How does a small helical protein hold a surface that is greasy in one place and crowded with charge in the next? That is the problem posed by the DUF3806 domain-containing protein from Burkholderiales. Structures and outcomes here are all computed, so real experiments could turn out differently.

Target: MKTIADAVLEARALAAQREWQLPTQTTLDEAQRLLDLVSADWPAPDVQAQANGGVALEWEVGAHGWLTLIVLGQATVEHAAVIAGDEYGLTEPFADVLPGWAQELLQRLHQTEANTAPQTSPKTSAKTHKRKPTLQ

Starting binder: DEELLLDLRDLRYELHEDFVSLFLFRRRRKADSGAPPDDDDEEDAREFRRAWEEFMKLKRVLRAEMAAVEERLRRRR

A model of the two together, with the target as the first chain:
């Protein structure tokens, strides 16, 4: 599931028949801002509604790593990550810029790269040489 | 099938939240103690690694089951 709108549809279905809360507009605005910021430079996350009205953006890169970013309309972002055996997690302020720690985690999560190369890569400088990547 | 899909989505959320809560609780406990790592931390790390591997395995199983249910629902249209 890749859009905030799809996550809202899922939350509506669950709120009708389970004990789920719909995301507030503030939460949806936070989730959209976060999604736009991360989508500029990294592969699109999986977008998931949560029973408490939150929205999670999640990345998984095989056995190398996993990252989730969660917003709930509180001007904060909660994160949890396991990347290359290292563990990260905290709740930090979030408003309208991607925090430096999130950029670092996303960069580390994707630095072994090759099997999730984005279709819309950032503008590449002209490179005259490519080293052959080692598959691993 | 529609009700099964809702149950699987509910379960996916519970799995995600249980793991995140364990993870953040574990981190907060270590930060509060201020203690340097020791041999007891090695056992804690092994338990966490096992929990993380199980979390990732269950996530993949749930994703596959949800996709199968979604395909069945789409074919009934």
């Amino acid at each position: 599931m890749k859009t905030i709108a799809d996550a809202v549809l899922e939350a509506r279905a669950l709120a009708a028949q389970r004990e789920w809360q719909l995301p507030t507009q503030t939460t949806l605005d936070e989730a959209q801002r976060l999604l736009d910021l991360v989508s500029a430079d990294w592969p699109a996350p999986d977008v998931q509604a949560q029973a408490n009205g939150g929205v999670a953006l999640e990345w998984e890169v095989g056995a190398h790593g996993w990252l989730t970013l969660i917003v709930l309309g509180q001007a904060t972002v909660e994160h949890a990550a396991v990347i290359a055996g290292d563990e990260y997690g905290l709740t930090e302020p979030f408003a309208d810029v991607l925090p430096g720690w999130a950029q670092e985690l996303l960069q580390r999560l994707h630095q072994t790269e090759a099997n999730t190369a984005p279709q819309t890569s950032p503008k590449t400088s002209a490179k005259t040489h490519k080293r052959k990547p080692t598959l691993q | 099938d529609e009700e099964l899909l809702l149950d699987l989505r509910d379960l996916r959320y519970e799995l995600h939240e249980d793991f995140v809560s364990l993870f953040l609780f574990r981190r907060r406990r270590k930060a509060d103690s201020g203690a340097p790592p020791d041999d007891d931390d090695e056992e804690d790390a092994r338990e966490f690694r096992r929990a993380w591997e199980e979390f990732m395995k269950l996530k993949r199983v749930l994703r596959a089951e949800m996709a199968a249910v979604e395909e069945r629902l789409r074919r009934r249209r």

What does the site offer? On the target, W66, I70, A80 and V82 form a nonpolar strand surface, with acidic E58, E60, E78 and E87 around it. Nearby, L14 and W20 sit close to E10 and the basic R18. The binder lays helix 1 (its residues 3 to 30 below) along most of this, while helix 2 (45 to 63) covers W66, V82 and the acidic edge. Every edit is to the binder, and a mutant replaces the current lead only if it is predicted to bind better.

Start with F23N + R27T + F48K + M56K. F23 lies on the target's A80, E87, Y88 and G89; R27 packs on E87 and hydrogen-bonds to its backbone; F48 covers V82 and E87; M56 covers E60 and W66. True or false: compared with the current lead, this mutant changes predicted binding very little?

False; binding is predicted to deteriorate sharply. The model no longer finds a definite placement for the binder. Probably the lost greasy surface costs more than the new lysines can recover near the glutamates.

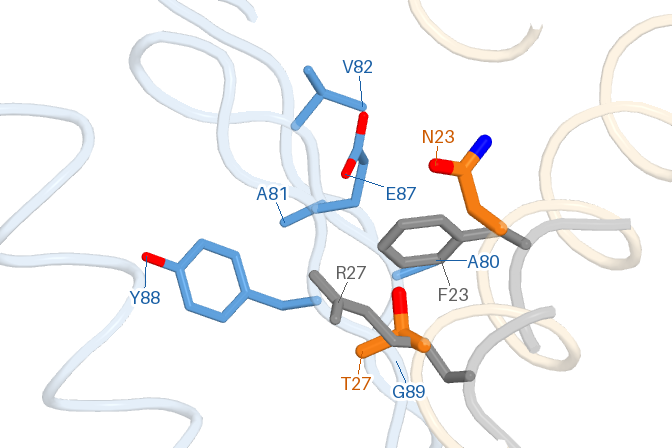
Close-up of F23N and R27T by target residues A80, A81, V82, E87, Y88 and G89, with old side chains gray, new ones orange and the target blue. The close-ups each come from a single predicted structure, whose polar contacts are dashed; the description keeps to bonds found in a majority of the models.

Next comes D7S + E17L + R27Y. D7 forms a salt bridge with the target's R18, E17 only grazes Q50, and R27 holds E87. Is predicted binding impaired by these edits?

Yes, severely. Again no reliable docked arrangement emerges. A likely reason is charge: serine and tyrosine cannot replace the salt bridge to R18 or the positive charge beside E87.

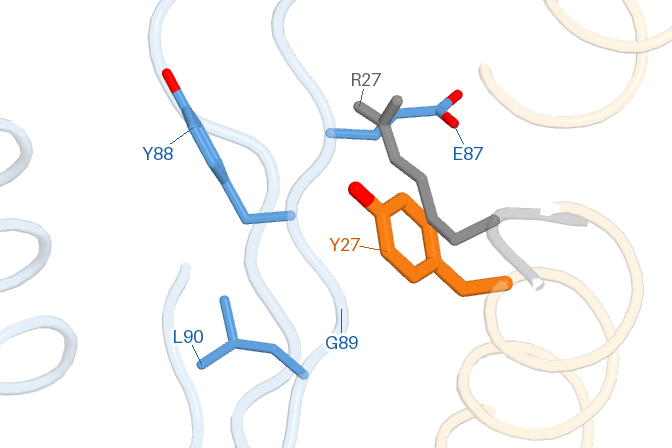
Close-up of R27Y by target residues E87, Y88, G89 and L90.

Now R12Y + F48Y + K59I. R12 pairs with the target's E10 and packs on Q48, F48 rests on V82 and E87, and K59 forms salt bridges with E58 and E60. Could you kindly say whether this mutant has improved predicted binding?

No, it declines by a large margin, and the binder's position becomes uncertain. Two positive charges facing acidic residues are gone, which may be much of the trouble.

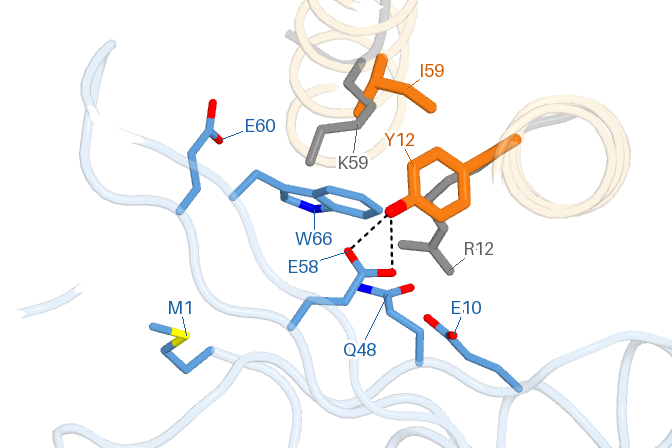
Close-up of R12Y and K59I by target residues M1, E10, Q48, E58, E60 and W66.

Consider D10V + Y13N + L24M + R49H. D10 hydrogen-bonds to the target's W20; Y13 packs on W20, Q50 and A51; L24 touches E78 and G89; R49 is only just within reach of G85. Do these edits improve predicted complementarity at the interface?

Yes, binding is predicted to improve plainly, and all four edits carry forward. V10 now packs on R18 and W20, while N13 keeps W20 and hydrogen-bonds to the backbone of A51. M24 touches what L24 did, and H49 has no lasting contact. F19 also reaches V82, and F23 reaches W66. Valine may suit W20 because both are largely nonpolar, but the gain cannot be assigned to one edit.

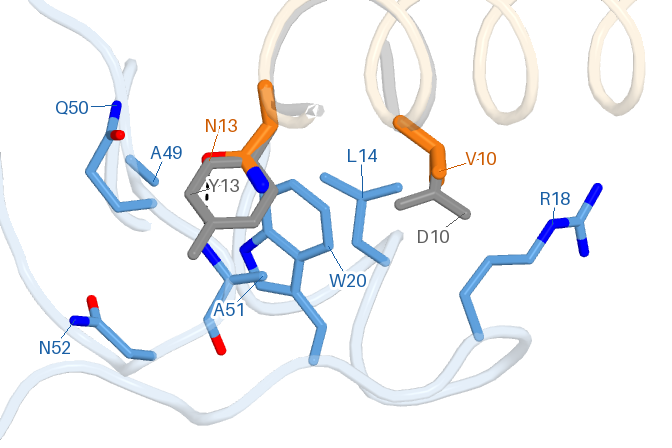
Close-up of Y13N and D10V by target residues L14, R18, W20, A49, Q50, A51 and N52.

What about R12K + N13S + E17K + W52R? In the current lead, R12 pairs with the target's E10 and packs on Q48, though K2 is uncomfortably near. N13 holds W20 and A51, E17 skims Q50 and N52, and W52 covers W66 and V82. Is this a worse binder, by prediction, than the current lead?

Yes, much worse, with no trustworthy placement at the site. W52R puts a charge where a large aromatic side chain met nonpolar surface, a plausible contributor.

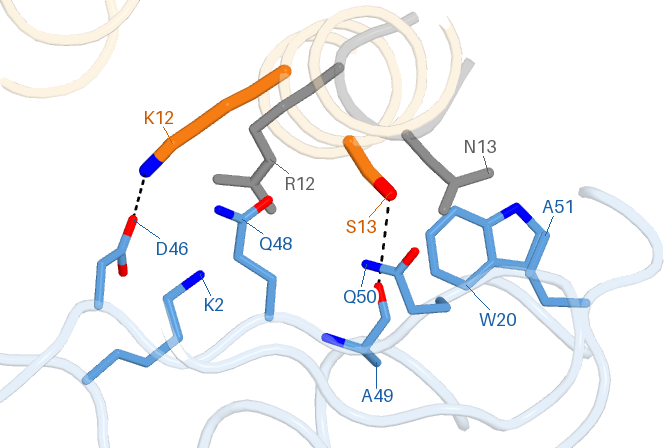
Close-up of N13S and R12K by target residues K2, W20, D46, Q48, A49, Q50 and A51.

Now F23V + K30R + A45K. F23 spreads over the target's W66, A80, A81, V82 and E87, while K30 and A45 have no lasting contact. How would you characterise the predicted binding outcome?

Improved binding, by a plain margin, so these three edits join the lead. V23 keeps only A80, but R30 packs on E87 and forms a salt bridge with it. R26 and R27 also pack on E87, and R27 on Y88. K45 touches nothing steadily, and R60 loses its salt bridge to E60. The added positive charge at E87 may outweigh the smaller side chain at 23.

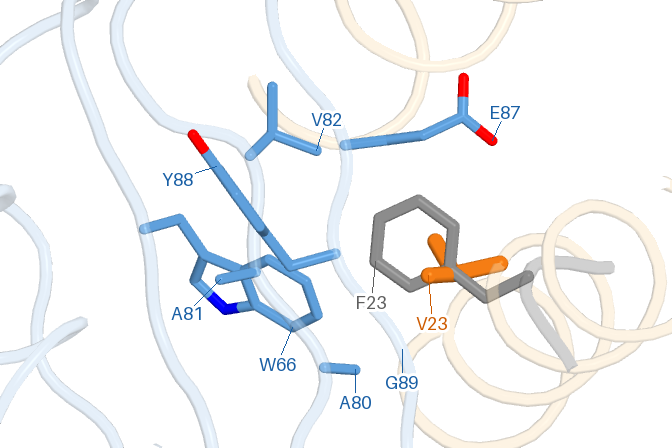
Close-up of F23V by target residues W66, A80, A81, V82, E87, Y88 and G89.

Turn to L6D + N13H + W52M. L6 packs on the target's L14, Q17 and R18; N13 holds W20 and the backbone of A51; W52 covers W66 and V82. True or false: predicted binding changes very little?

False; it is predicted to deteriorate. D6 touches only L14, H13 packs on W20, Q50 and A51 without the backbone hydrogen bond, and M52 shifts to H64, G65 and V82. E3 also loses R18. Charged aspartate is probably a poor partner for greasy L14.

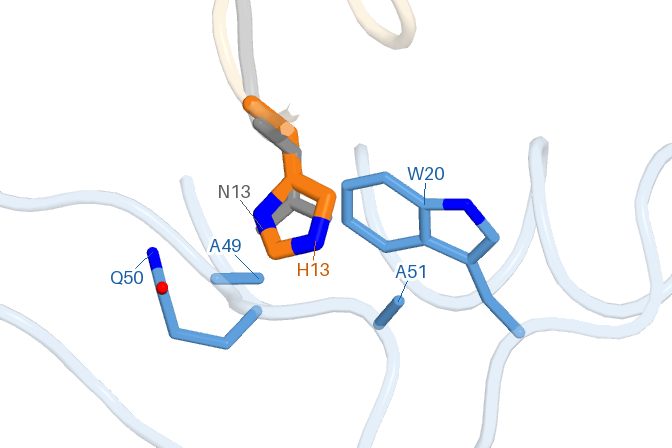
Close-up of N13H by target residues W20, A49, Q50 and A51.

Then L6Y + D7E + R9E + F48T. L6 packs on the target's L14, Q17 and R18; D7 pairs with R18; R9 pairs with E10 and packs on L14; F48 covers V82 and E87. Is predicted binding impaired?

Yes, heavily. Y6 and T48 touch the same residues as before, but E7 hardly reaches R18, and E9 now faces E10. That last meeting sets two negative charges against each other, a likely penalty.

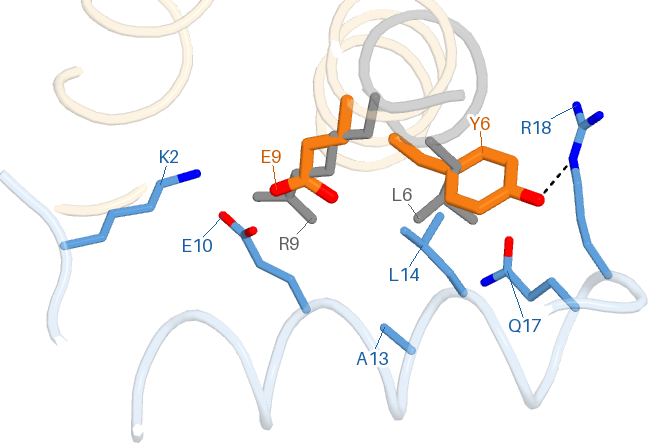
Close-up of L6Y and R9E by target residues K2, E10, A13, L14, Q17 and R18.

Next, L6Y + F19R + M24Q + F48Y. L6 lies on the target's L14, Q17 and R18, F19 on W66 and V82, M24 on E78, G89 and L90, and F48 on V82 and E87. Could you kindly say whether predicted binding has improved?

No, it falls far behind the current lead, and the complex has no dependable geometry. F19R probably hurts by bringing charge to the nonpolar ground of W66 and V82.

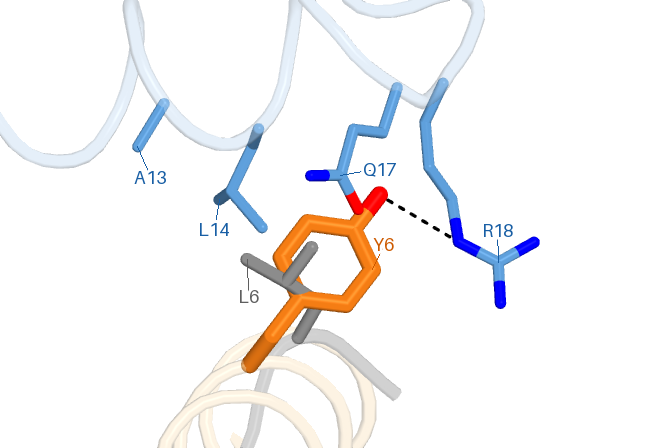
Close-up of L6Y by target residues A13, L14, Q17 and R18.

Consider D7S + F19D + R26L + K59R. D7 pairs with the target's R18, F19 packs on W66 and V82, R26 pairs with E87, and K59 pairs with E58 and E60. Do these edits improve predicted complementarity?

No, binding is predicted to worsen greatly. S7 hydrogen-bonds to R18, D19 keeps only W66, L26 touches nothing steadily, and R59 holds E60 but not E58. New contacts from K45 to D86 and H49 to G85 do not compensate. Leucine at 26 offers no charge to E87, which may be part of the cost.

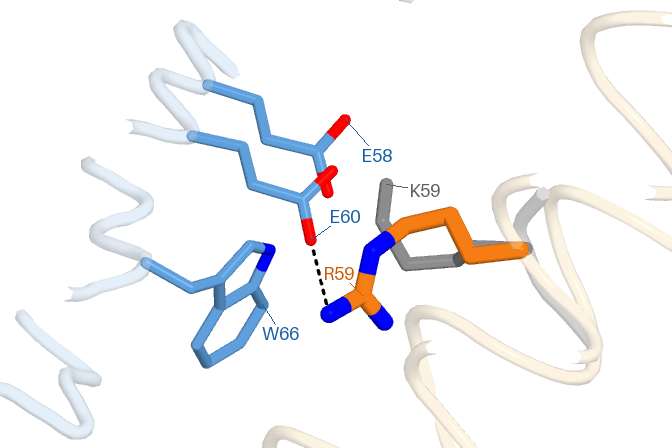
Close-up of K59R by target residues E58, E60 and W66.

What of E3D + L6F + H16N + R27K? E3 pairs with the target's R18; L6 covers L14, Q17 and R18; H16 hydrogen-bonds to Q50 and T68 and packs on T68 and I70; R27 packs on E87, Y88 and G89. Is this mutant predicted to be a worse binder?

Yes, far worse. D3 and F6 lose their contacts, and R9 lets go of E10 and L14. N16 reaches only Q48, while K27 stays near E87, Y88 and G89. Asparagine is smaller than histidine and may cover too little here.

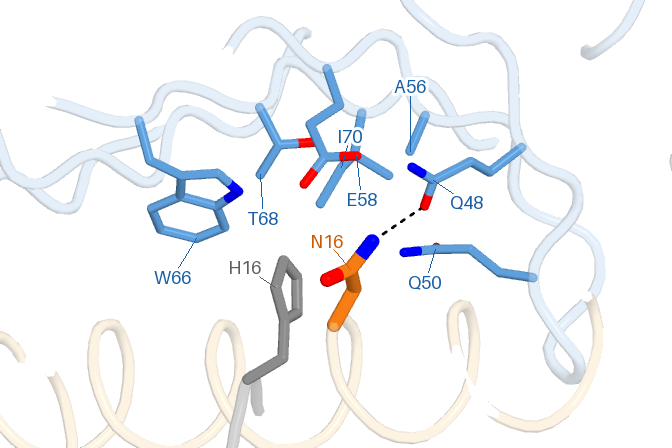
Close-up of H16N by target residues Q48, Q50, A56, E58, W66, T68 and I70.

Now L6M + R12Y + F19L. L6 packs on the target's L14, Q17 and R18; R12 pairs with E10 and holds Q48; F19 packs on W66 and V82. How would you characterise the predicted outcome?

Strongly impaired binding. M6 keeps its neighbors, and Y12 packs on Q48 and hydrogen-bonds to E58, but L19 retains only W66. Leucine lacks phenylalanine's aromatic ring, which may matter beside W66, though the contacts do not fully explain so large a drop.

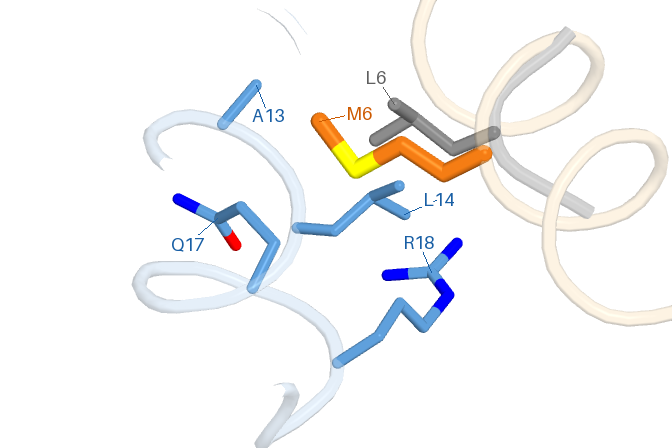
Close-up of L6M by target residues A13, L14, Q17 and R18.

Take R9I + M24I + F48H. R9 pairs with the target's E10 and packs on L14, M24 lies on E78, G89 and L90, and F48 on V82 and E87. True or false: predicted binding barely changes?

False; it is predicted to deteriorate. I9 packs on E10, L14 and W20, I24 keeps only E78, and H48 just brushes E87. Isoleucine at 9 cannot answer E10's charge, one probable loss.

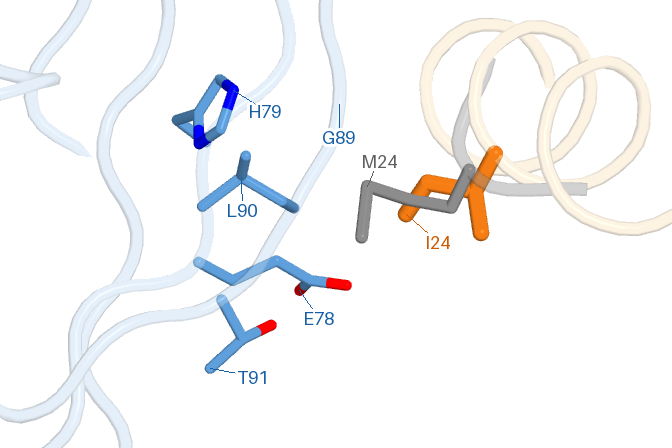
Close-up of M24I by target residues E78, H79, G89, L90 and T91.

Then D7E + V10P + R30K. D7 pairs with the target's R18, V10 packs on R18 and W20, and R30 pairs with E87. Is predicted binding impaired?

Yes, it is. E7 scarcely meets R18, P10 touches L14 and R18 but not W20, and K30 has no lasting contact. E3 loses R18 too. Proline fits poorly inside a helix, so it may disturb this stretch.

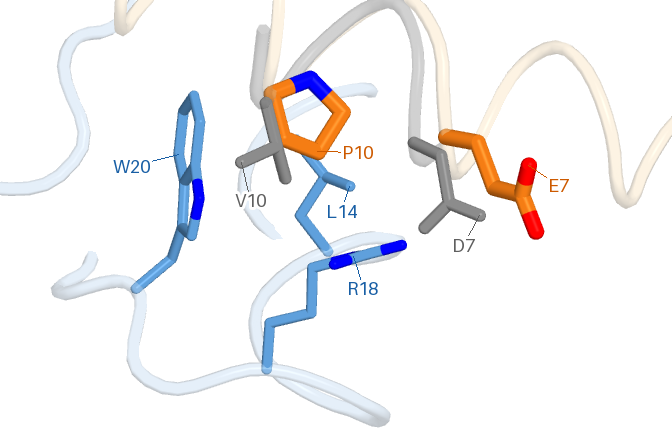
Close-up of V10P and D7E by target residues L14, R18 and W20.

Next, R9Y + H16W + M24K + F48E. R9 pairs with the target's E10; H16 holds Q50, T68 and I70; M24 packs on E78, G89 and L90; F48 covers V82 and E87. Could you kindly say whether predicted binding has improved?

No, it declines greatly. Y9 hydrogen-bonds to K2, W16 packs on Q50, W66, T68 and I70, and K24 pairs with E78. E48, however, sits against E87, where like charges probably repel.

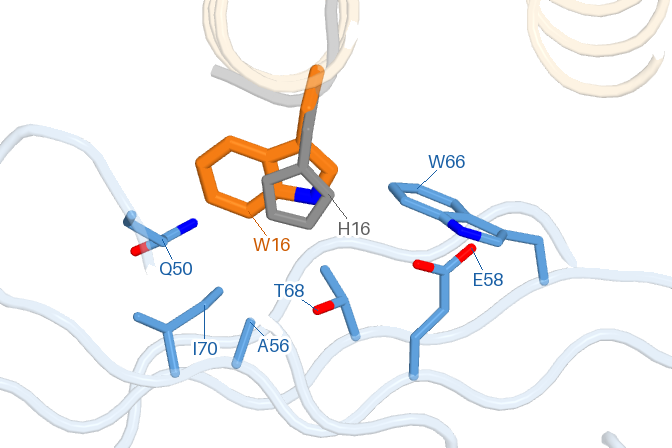
Close-up of H16W by target residues Q50, A56, E58, W66, T68 and I70.

Consider D7G + R12H + M24F. D7 pairs with the target's R18, R12 pairs with E10 and holds Q48, and M24 lies on E78, G89 and L90. Do these edits improve predicted complementarity?

No, binding is predicted to worsen. G7 barely meets R18, H12 keeps only Q48, and F24 packs on H79, G89 and L90. Glycine has no side chain to offer R18, a likely weakness.

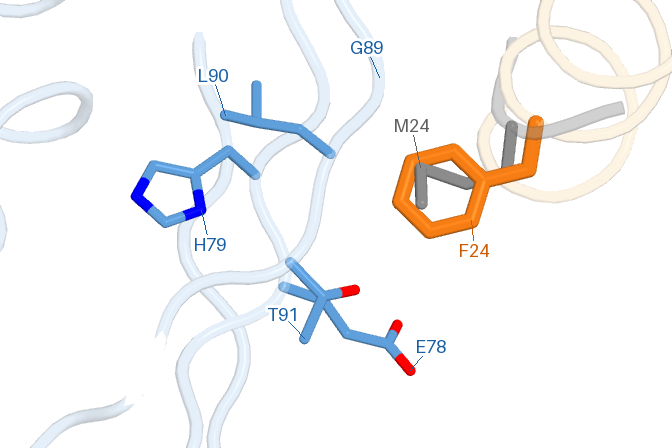
Close-up of M24F by target residues E78, H79, G89, L90 and T91.

What about D7E + V23A + K59M? D7 pairs with the target's R18, V23 packs on A80, and K59 pairs with E58 and E60. Is this mutant, by prediction, a worse binder than the current lead?

Yes, much worse. E7 keeps its salt bridge, but A23 only grazes Y88 and M59 finds no lasting partner. Uncharged methionine probably wastes the acidic pair at E58 and E60.

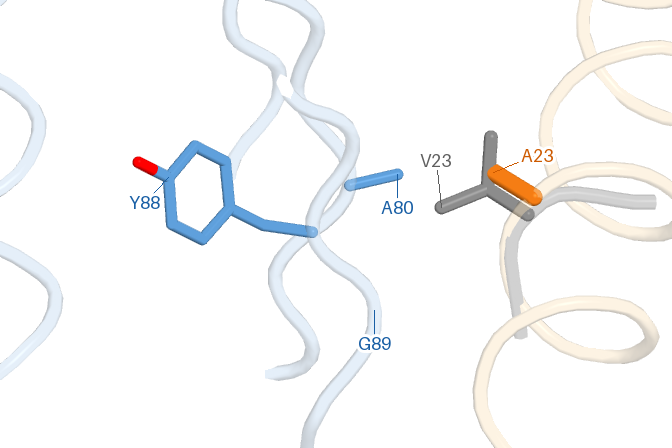
Close-up of V23A by target residues A80, Y88 and G89.

Now R12Y + V23N + R63N. R12 pairs with the target's E10 and holds Q48, V23 packs on A80, and R63 pairs with E60. How would you characterise the predicted outcome?

Essentially unchanged binding, so the lead stays. Y12 packs on Q48 and hydrogen-bonds to E58; N23 keeps A80 and hydrogen-bonds to the backbone of A81 and Y88. N63 touches nothing steadily, but R60 pairs with E60. These new polar contacts may offset the lost charges.

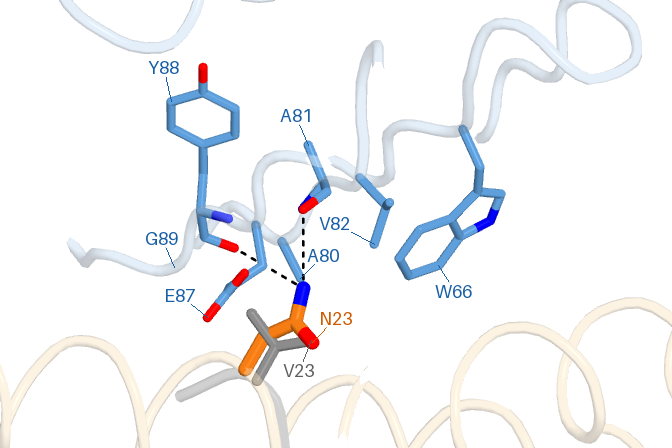
Close-up of V23N by target residues W66, A80, A81, V82, E87, Y88 and G89.

Last, V10T + R12Y + E17R + R27K. V10 packs on the target's R18 and W20, R12 pairs with E10 and holds Q48, E17 skims Q50, A51 and N52, and R27 packs on E87, Y88 and G89. True or false: predicted binding changes very little?

True; the mutant is predicted to be about level, and the lead stands. T10 has only faint contacts, Y12 again reaches Q48 and E58, and R17 pairs with E78. K27 keeps its neighbors and hydrogen-bonds to the backbone of E87, though R30 loses E87. Lysine preserves the positive charge at 27, which may help explain the tolerance.

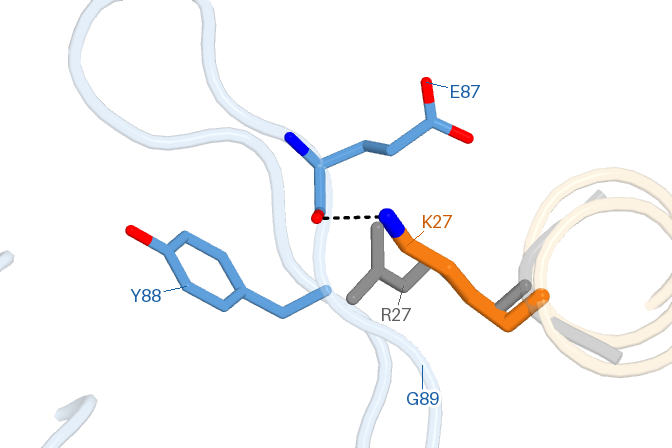
Close-up of R27K by target residues E87, Y88 and G89.

Which design comes out ahead overall? It is the lead carrying D10V, Y13N, F23V, L24M, K30R, A45K and R49H, predicted to bind far better than the start.

Final binder: DEELLLDLRVLRNELHEDFVSLVMFRRRRRADSGAPPDDDDEEDKREFHRAWEEFMKLKRVLRAEMAAVEERLRRRR

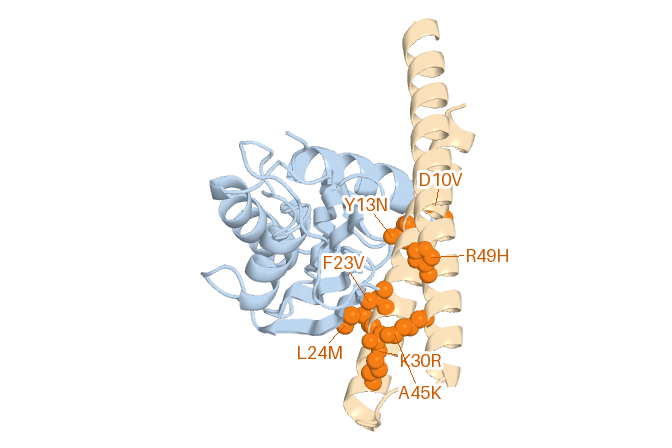
The whole final complex, target pale blue and binder pale orange, with side chains that differ from the start as orange spheres.

So what does this target want from a binder? The predictions favor a greasy center: F19, W52 and F48 against W66 and V82, and L6 against L14. Every replacement tried at these positions sits in a weaker mutant, though always alongside other edits. M24 also outlasts every substitute tried.

Around that center, the predictions favor positive charge facing the acids: R9 toward E10, K59 toward E58 and E60, and R26, R27 and R30 toward E87. At 27, lysine appears in one level mutant and one much weaker one, so it is only a possible stand-in. Near R18 the preference reverses, toward acidic E3 and D7.

Where is there room? Tyrosine at 12 appears in both level mutants but also in much weaker ones, so it seems tolerable only in some company. Asparagine at 23, threonine at 10, arginine at 17 and asparagine at 63 each appear in a level mutant, without being tested alone.

What is best avoided? Negative charge facing E10 or E87, charged side chains on the W66 and V82 surface, and proline at 10 all appear in weaker mutants. Because edits always arrive together, these are leanings, not proofs; single edits would be the way to separate them.